The target is the sulfur carrier subunit of molybdopterin synthase from Bacillales, a small protein involved in making the molybdenum cofactor. Its site for this nanobody spans a strand, a neighbouring helix and nearby loops.

Target sequence: MIKVLFFAHVKEKAGVYEASIDQNLMTVAQIRAYLKTTYEIGESDRVMIAVNEMYADDRREVRSGDVVAVIPPVSGG

Starting nanobody: QLQLVESGGGLVQAGGSMRLSCAASRNIINDVLGWHRQAPGKQRELVAKITNIGTAYADSVKGRFTISRDNTKNTVYLQMNSLKVEDTAVYYCAADDRPIDTTYWGQGTQVTVSS

A model of the two together, with the target as the first chain:
Amino acid sequence: MIKVLFFAHVKEKAGVYEASIDQNLMTVAQIRAYLKTTYEIGESDRVMIAVNEMYADDRREVRSGDVVAVIPPVSGG
Amino acid sequence: QLQLVESGGGLVQAGGSMRLSCAASRNIINDVLGWHRQAPGKQRELVAKITNIGTAYADSVKGRFTISRDNTKNTVYLQMNSLKVEDTAVYYCAADDRPIDTTYWGQGTQVTVSS
Repeated sequence: MIKVLFFAHVKEKAGVYEASIDQNLMTVAQIRAYLKTTYEIGESDRVMIAVNEMYADDRREVRSGDVVAVIPPVSGG
Repeated sequence: QLQLVESGGGLVQAGGSMRLSCAASRNIINDVLGWHRQAPGKQRELVAKITNIGTAYADSVKGRFTISRDNTKNTVYLQMNSLKVEDTAVYYCAADDRPIDTTYWGQGTQVTVSS
């Protein structure tokens, strides 16, 4: 499973600090779709995605055992 | 439109277990499903969420509660273990239909945990 961690005000918006995704493989684009669908965290929230502590673009593959961090923008918005 | 009907609530001693069920009136495979609760004098809070690909839990219930679903029965479950007095609340089933941006709520079921 893929672990998703929410930080700062993103954690407050999500209502949880972590989530578990029971998938073997996803792209970061698919992770963003999950965030929009499940937590209403979308493009207006301007979140950054890191995979195993490295910022990743939308095409990056995320596999079972990886940790995804959902990080708010610097200015908060 | 979607109707949600909760069942399984009641009185339980601290340390005990209880399982809540939520029957949906249609297929819910693509909905974001969850349980919320509202204790007396408090605001409603998220307890757990489930989608077709994953789950999430509030810190207060992590390790004690398990959300699950059976898509063939259009039913969502909340297994509650190691219950505490502070778990006493009305528990609500919720379903988010994101394409139409609508949230459906059940009527709620009372869970009372006695010491």

Numbering runs sequentially along each chain and follows no antibody scheme. At the start, the binder's CDR2 loop pairs with the backbone of target Ser20 and Asp22, while CDR1, CDR2 and CDR3 meet the helix at target Thr37 and Thr38. All structures and binding outcomes here are computed, and none has been checked by experiment. The starting nanobody serves as the current lead until a variant beats it.

## Variant 1: Along CDR2

Binder Thr51 rests against target Thr38, Asn52 has no steady partner, and Tyr57 grazes target Val16 and Glu18. What do Thr51His, Asn52Tyr and Tyr57Leu do together?

Result: Predicted affinity decreases. No reliable binding arrangement emerges, so contacts cannot tell us which edit is responsible.

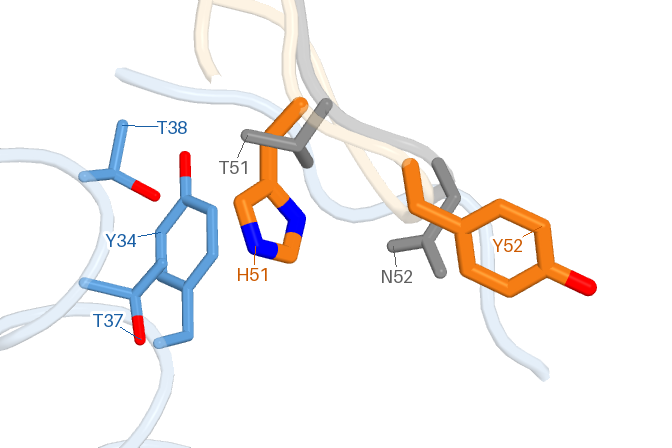
Thr51His and Asn52Tyr, with old side chains in gray and new ones in orange, near target Tyr34, Thr37 and Thr38 in blue. Only one of the repeated predictions is pictured each time, with dashes for its possible hydrogen bonds; some don't hold up in repeat predictions, and the text doesn't count them.

## Variant 2: A charge in CDR3

Binder Asp101 lies near target Glu40, another negative charge. What follows from Asp101Gly?

Result: Predicted affinity is about the same, and the edit is not kept. Gly101 has no lasting target contact, and any repulsion it relieves is probably minor.

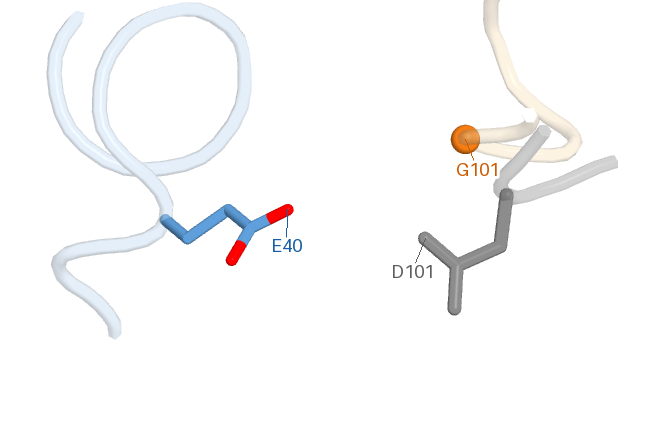
Asp101Gly beside target Glu40.

## Variant 3: Proline at 53

In CDR2, Ile53 nestles against target Ile21, Gln23 and Tyr34 and shares a backbone hydrogen bond with Asp22. How does Ile53Pro fare?

Result: Predicted affinity decreases, and the binder's placement becomes uncertain. Proline shortens the side chain's reach and constrains the backbone, which the loop in its present form may accommodate poorly.

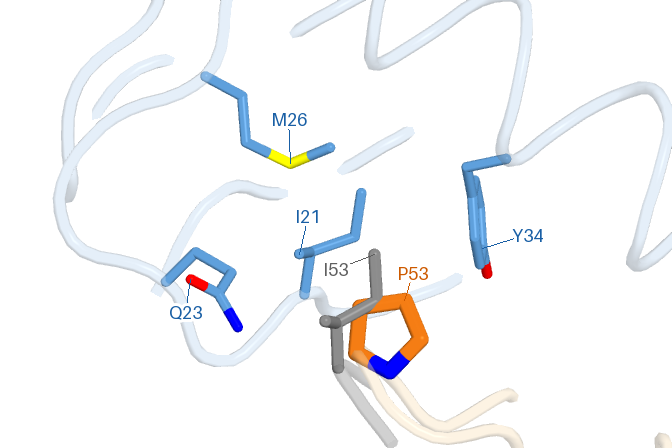
Ile53Pro among target Ile21, Gln23 and Tyr34.

## Variant 4: Facing the helix

Binder Lys49 hydrogen-bonds to the backbone of target Thr38, a residue that binder Thr51 also touches. CDR3's Arg98 bonds to target Thr37's backbone and forms a salt bridge with Glu40. What about Lys49Thr, Thr51His and Arg98Tyr?

Result: Predicted affinity decreases sharply, with no dependable model of the complex. Losing two long, positive hydrogen-bond donors is a plausible cause, though the edits cannot be separated.

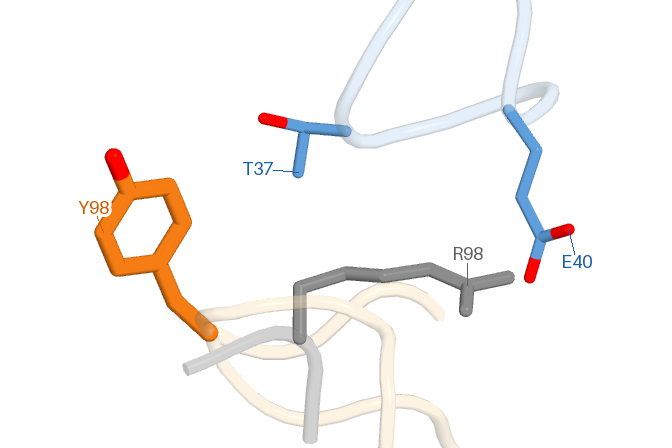
Arg98Tyr near target Thr37 and Glu40.

## Variant 5: Positions 56, 57 and 98

Binder Ala56 sits against target Val16 and Ala19, Tyr57 brushes target Val16 and Glu18, and Arg98 engages target Thr37 and Glu40. Where do Ala56Leu, Tyr57Ile and Arg98Ala take the design?

Result: The decrease in predicted affinity is large, and the binder finds no clear position. Crowding at 56, the missing salt bridge or both could contribute.

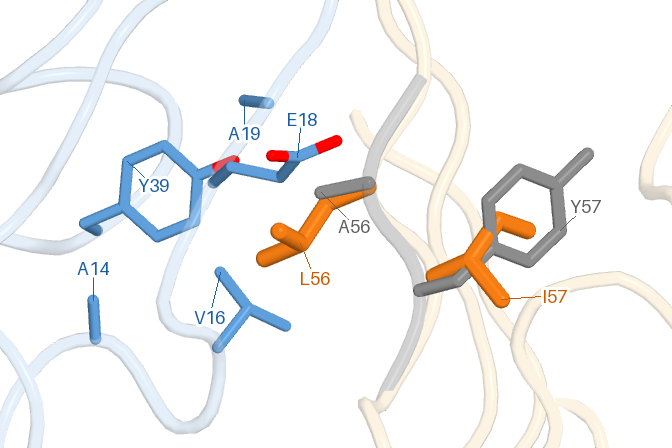
Ala56Leu and Tyr57Ile, overlaid on the current lead's pose, near target Val16, Glu18 and Ala19.

## Variant 6: Histidine at 51

Binder Thr51 touches target Thr38. What does Thr51His do alone?

Result: Predicted affinity is essentially unchanged, so the current lead stays. His51 lies against target Thr37 and Thr38, hydrogen-bonding to the latter, and the backbones of binder His51 and Gly54 bond to target Tyr34. However, binder Lys49 loses its bond to target Thr38, and Lys62 its packing against target Tyr17. The gains and losses seem to cancel.

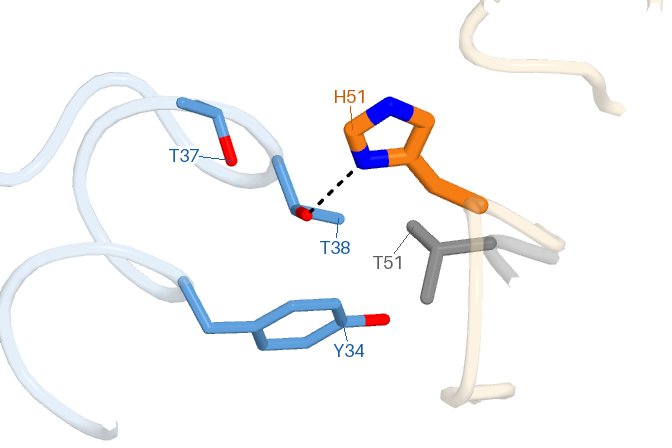
Thr51His with target Tyr34, Thr37 and Thr38.

## Variant 7: Valine at 53

Binder Ile53 contacts target Ile21, Gln23 and Tyr34. Does Ile53Val, which removes a single carbon, matter?

Result: Predicted affinity decreases. The new contacts are uncertain, but valine may fill this hydrophobic patch less completely.

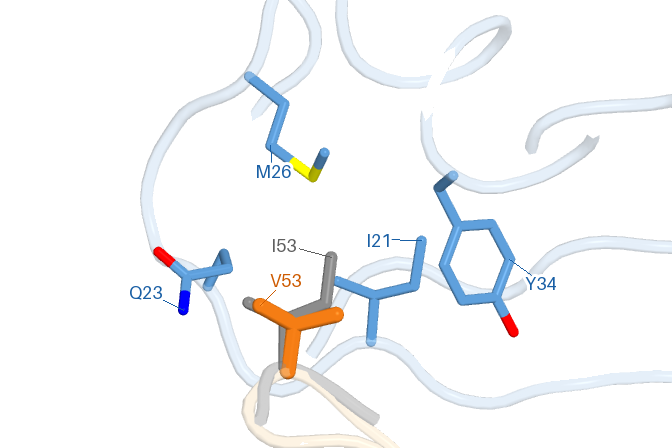
Ile53Val near target Ile21, Gln23 and Tyr34.

## Variant 8: Threonine at 54

In CDR2, Gly54 only skims target Ser20, Ile21 and Asp22. What happens when Gly54Thr adds a side chain?

Result: Predicted affinity decreases steeply, leaving no convincing complex. Glycine may allow a close approach or a backbone turn that threonine cannot, so light contact need not mean spare room.

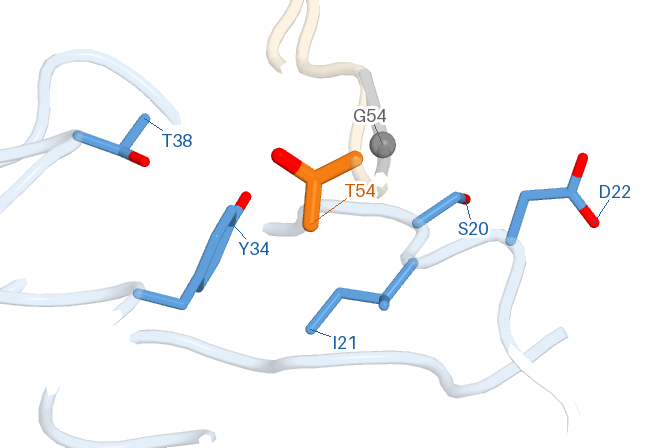
Gly54Thr, overlaid on the current lead's pose, beside target Ser20, Ile21, Asp22 and Tyr34.

## Variant 9: Threonine at 53

Binder Ile53 presents a nonpolar surface to target Ile21, Gln23 and Tyr34. How does Ile53Thr, also branched but bearing a hydroxyl, compare?

Result: There is a large decrease in predicted affinity, and the binding geometry is unresolved. Threonine is about valine's size yet fares worse, suggesting that polarity adds its own cost.

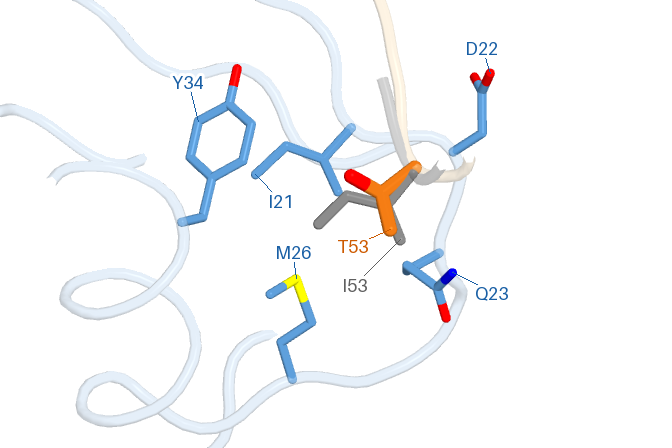
Ile53Thr among target Ile21, Asp22, Gln23 and Tyr34.

## Variant 10: Phenylalanine at 56

The methyl group of binder Ala56 meets hydrophobic target Val16 and Ala19. What does the aromatic ring of Ala56Phe bring?

Result: Predicted affinity decreases greatly. The binder cannot be placed with confidence, probably because the ring needs more space than the site offers.

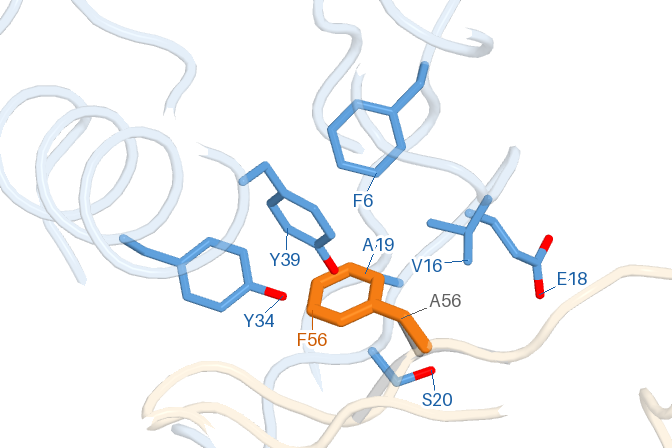
Ala56Phe, overlaid on the current lead's pose, near target Val16, Ala19 and Tyr39.

## Variant 11: Asparagine at 54

Binder Gly54 lightly touches target Ser20 through Asp22. Asparagine can adopt some of glycine's backbone shapes, so what does Gly54Asn do?

Result: Predicted affinity decreases sharply, with no settled arrangement. Taken with the threonine variant, this suggests there is little room for a side chain.

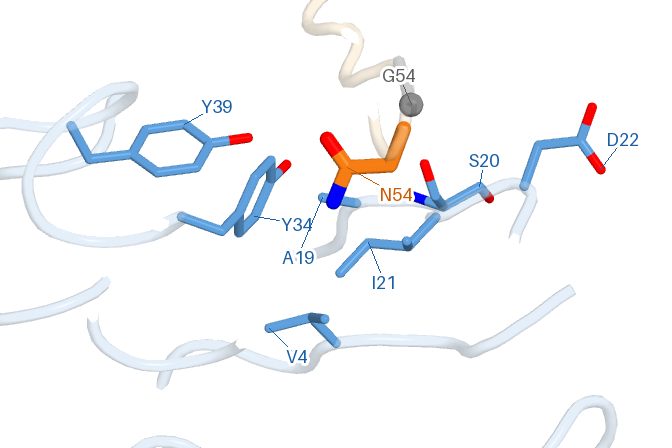
Gly54Asn, overlaid on the current lead's pose, with target Ser20, Ile21, Asp22 and Tyr34.

## Variant 12: Positions 49, 55 and 98

Binder Lys49, Thr55 and Arg98 hydrogen-bond to the backbones of target Thr38, Ser20 and Thr37, respectively, and the arginine also pairs with target Glu40. What comes of Lys49Ile, Thr55His and Arg98Gly?

Result: Predicted affinity decreases, and no trustworthy contacts can be read. Lost polar links to the helix may be the reason, but no edit is isolated.

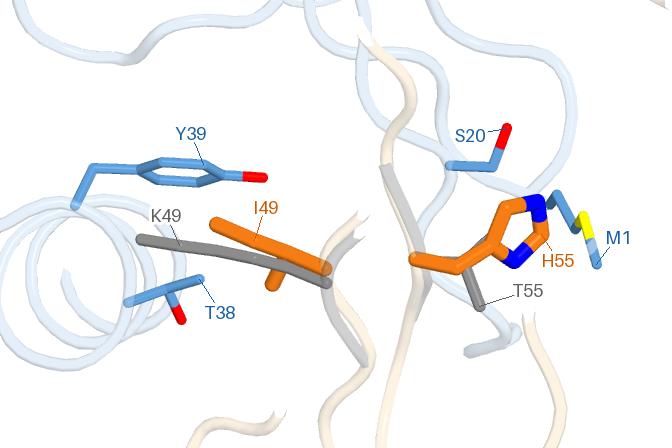
Thr55His and Lys49Ile near target Met1, Ser20, Thr38 and Tyr39.

## Variant 13: Leucine at 56

Binder Ala56 faces target Val16 and Ala19. How does Ala56Leu behave on its own?

Result: A large decrease in predicted affinity follows, without a well-defined complex. As with phenylalanine, bulk is the likely problem, and this edit alone could account for variant 5.

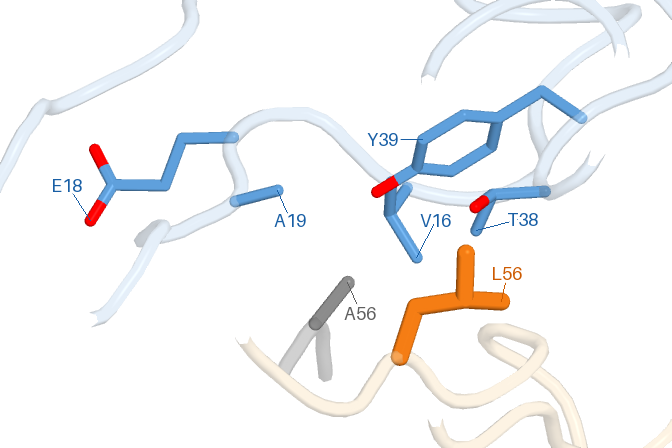
Ala56Leu beside target Val16, Ala19 and Tyr39.

## Variant 14: Tyrosine at 55

CDR2's Thr55 meets target Ser20 through a hydrogen bond between their backbones. What difference does Thr55Tyr make?

Result: Predicted affinity increases greatly, and this variant becomes the current lead. Tyr55 keeps the backbone bond and now lies against target Met1 and Ser20. Binder Thr51 gains packing and a hydrogen bond with target Tyr34, and Lys49 settles against target Thr38, although Lys62 loses its packing with target Tyr17. The broad ring probably covers surface beyond threonine's reach and helps seat the loop.

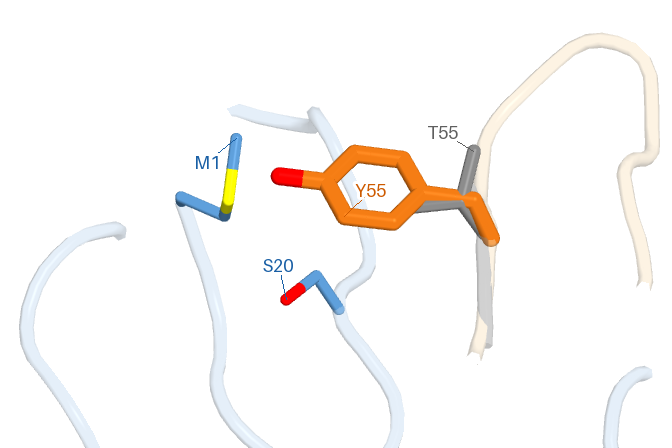
Thr55Tyr with target Met1 and Ser20.

## Variant 15: Positions 51 to 53

In the current lead, Thr51 contacts target Tyr34 and Thr38, Asn52 has no steady partner, and Ile53 rests on target Ile21, Gln23 and Tyr34. What do Thr51His, Asn52Tyr and Ile53Pro do here?

Result: Predicted affinity increases, and all three edits join Tyr55 in the current lead. His51 hydrogen-bonds to target Thr38 and, through its backbone, Tyr34. Tyr52 bonds to target Gln23, while Pro53 keeps isoleucine's partners and backbone bond. Binder Gly54 gains a backbone bond to target Tyr34 and Arg98 renews its salt bridge with target Glu40, though Lys49 stops packing against target Thr38.

In the starting design, histidine alone is neutral and proline alone unfavorable. Their effects apparently depend on their neighbours, and no single edit earns the credit.

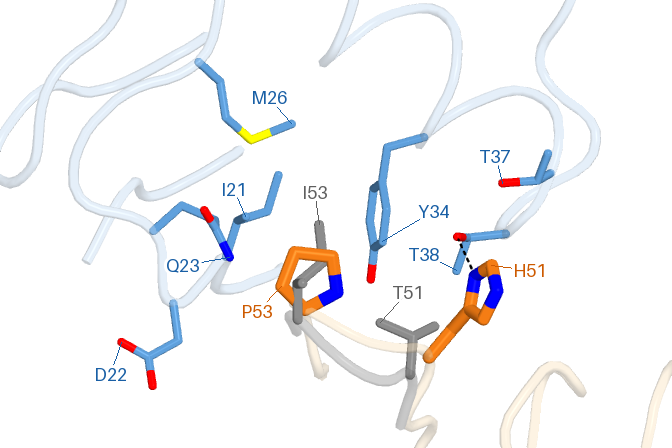
Ile53Pro and Thr51His among target Ile21, Asp22, Gln23, Tyr34 and Thr38.

## Variant 16: Across the three CDRs

Binder Val32 touches target Thr38, Tyr57 grazes target Val16 and Glu18, and Arg98 holds target Thr37 and Glu40. How do Val32Tyr, Tyr57Met and Arg98Asn fare?

Result: Predicted affinity decreases steeply, and the edits are discarded. With no reliable complex to inspect, crowding at 32 and the lost salt bridge remain only possible causes.

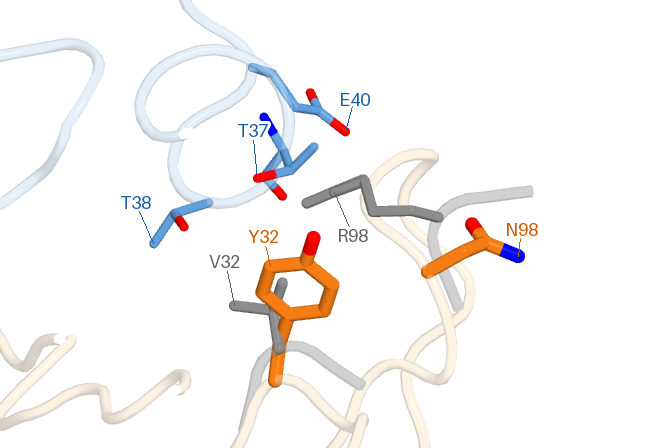
Arg98Asn and Val32Tyr near target Thr37, Thr38 and Glu40.

## What the target wants

The best design overall is variant 15, carrying Thr51His, Asn52Tyr, Ile53Pro and Thr55Tyr. Its interface is modelled with confidence, and its predicted affinity is far above the starting design's.

Final sequence: QLQLVESGGGLVQAGGSMRLSCAASRNIINDVLGWHRQAPGKQRELVAKIHYPGYAYADSVKGRFTISRDNTKNTVYLQMNSLKVEDTAVYYCAADDRPIDTTYWGQGTQVTVSS

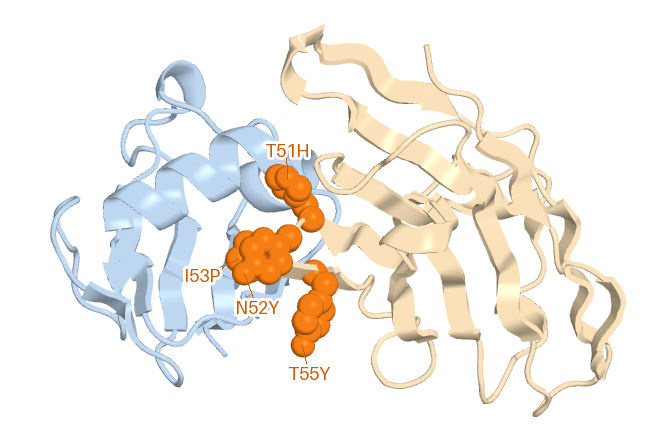
The whole final complex, with the target pale blue, the binder pale orange and side chains that differ from the start as orange spheres.

The predictions favor a CDR2 that pairs with the backbone of target Ser20 and Asp22 and places tyrosine at 55, over target Met1 and Ser20. On either side they favor small residues, Gly54 and Ala56. Binder position 53 suits a nonpolar side chain against target Ile21 and Tyr34: isoleucine in the starting loop, or proline alongside His51, Tyr52 and Tyr55, where the first two supply hydrogen bonds.

Near the helix, the predictions favor keeping the long, positive binder residues Lys49 and Arg98, which reach target Thr38, Thr37 and Glu40, although that evidence comes only from combined edits. They argue against a side chain at 54, bulk at 56, and valine or especially threonine at 53, and they show no clear benefit from removing the negative charge at 101.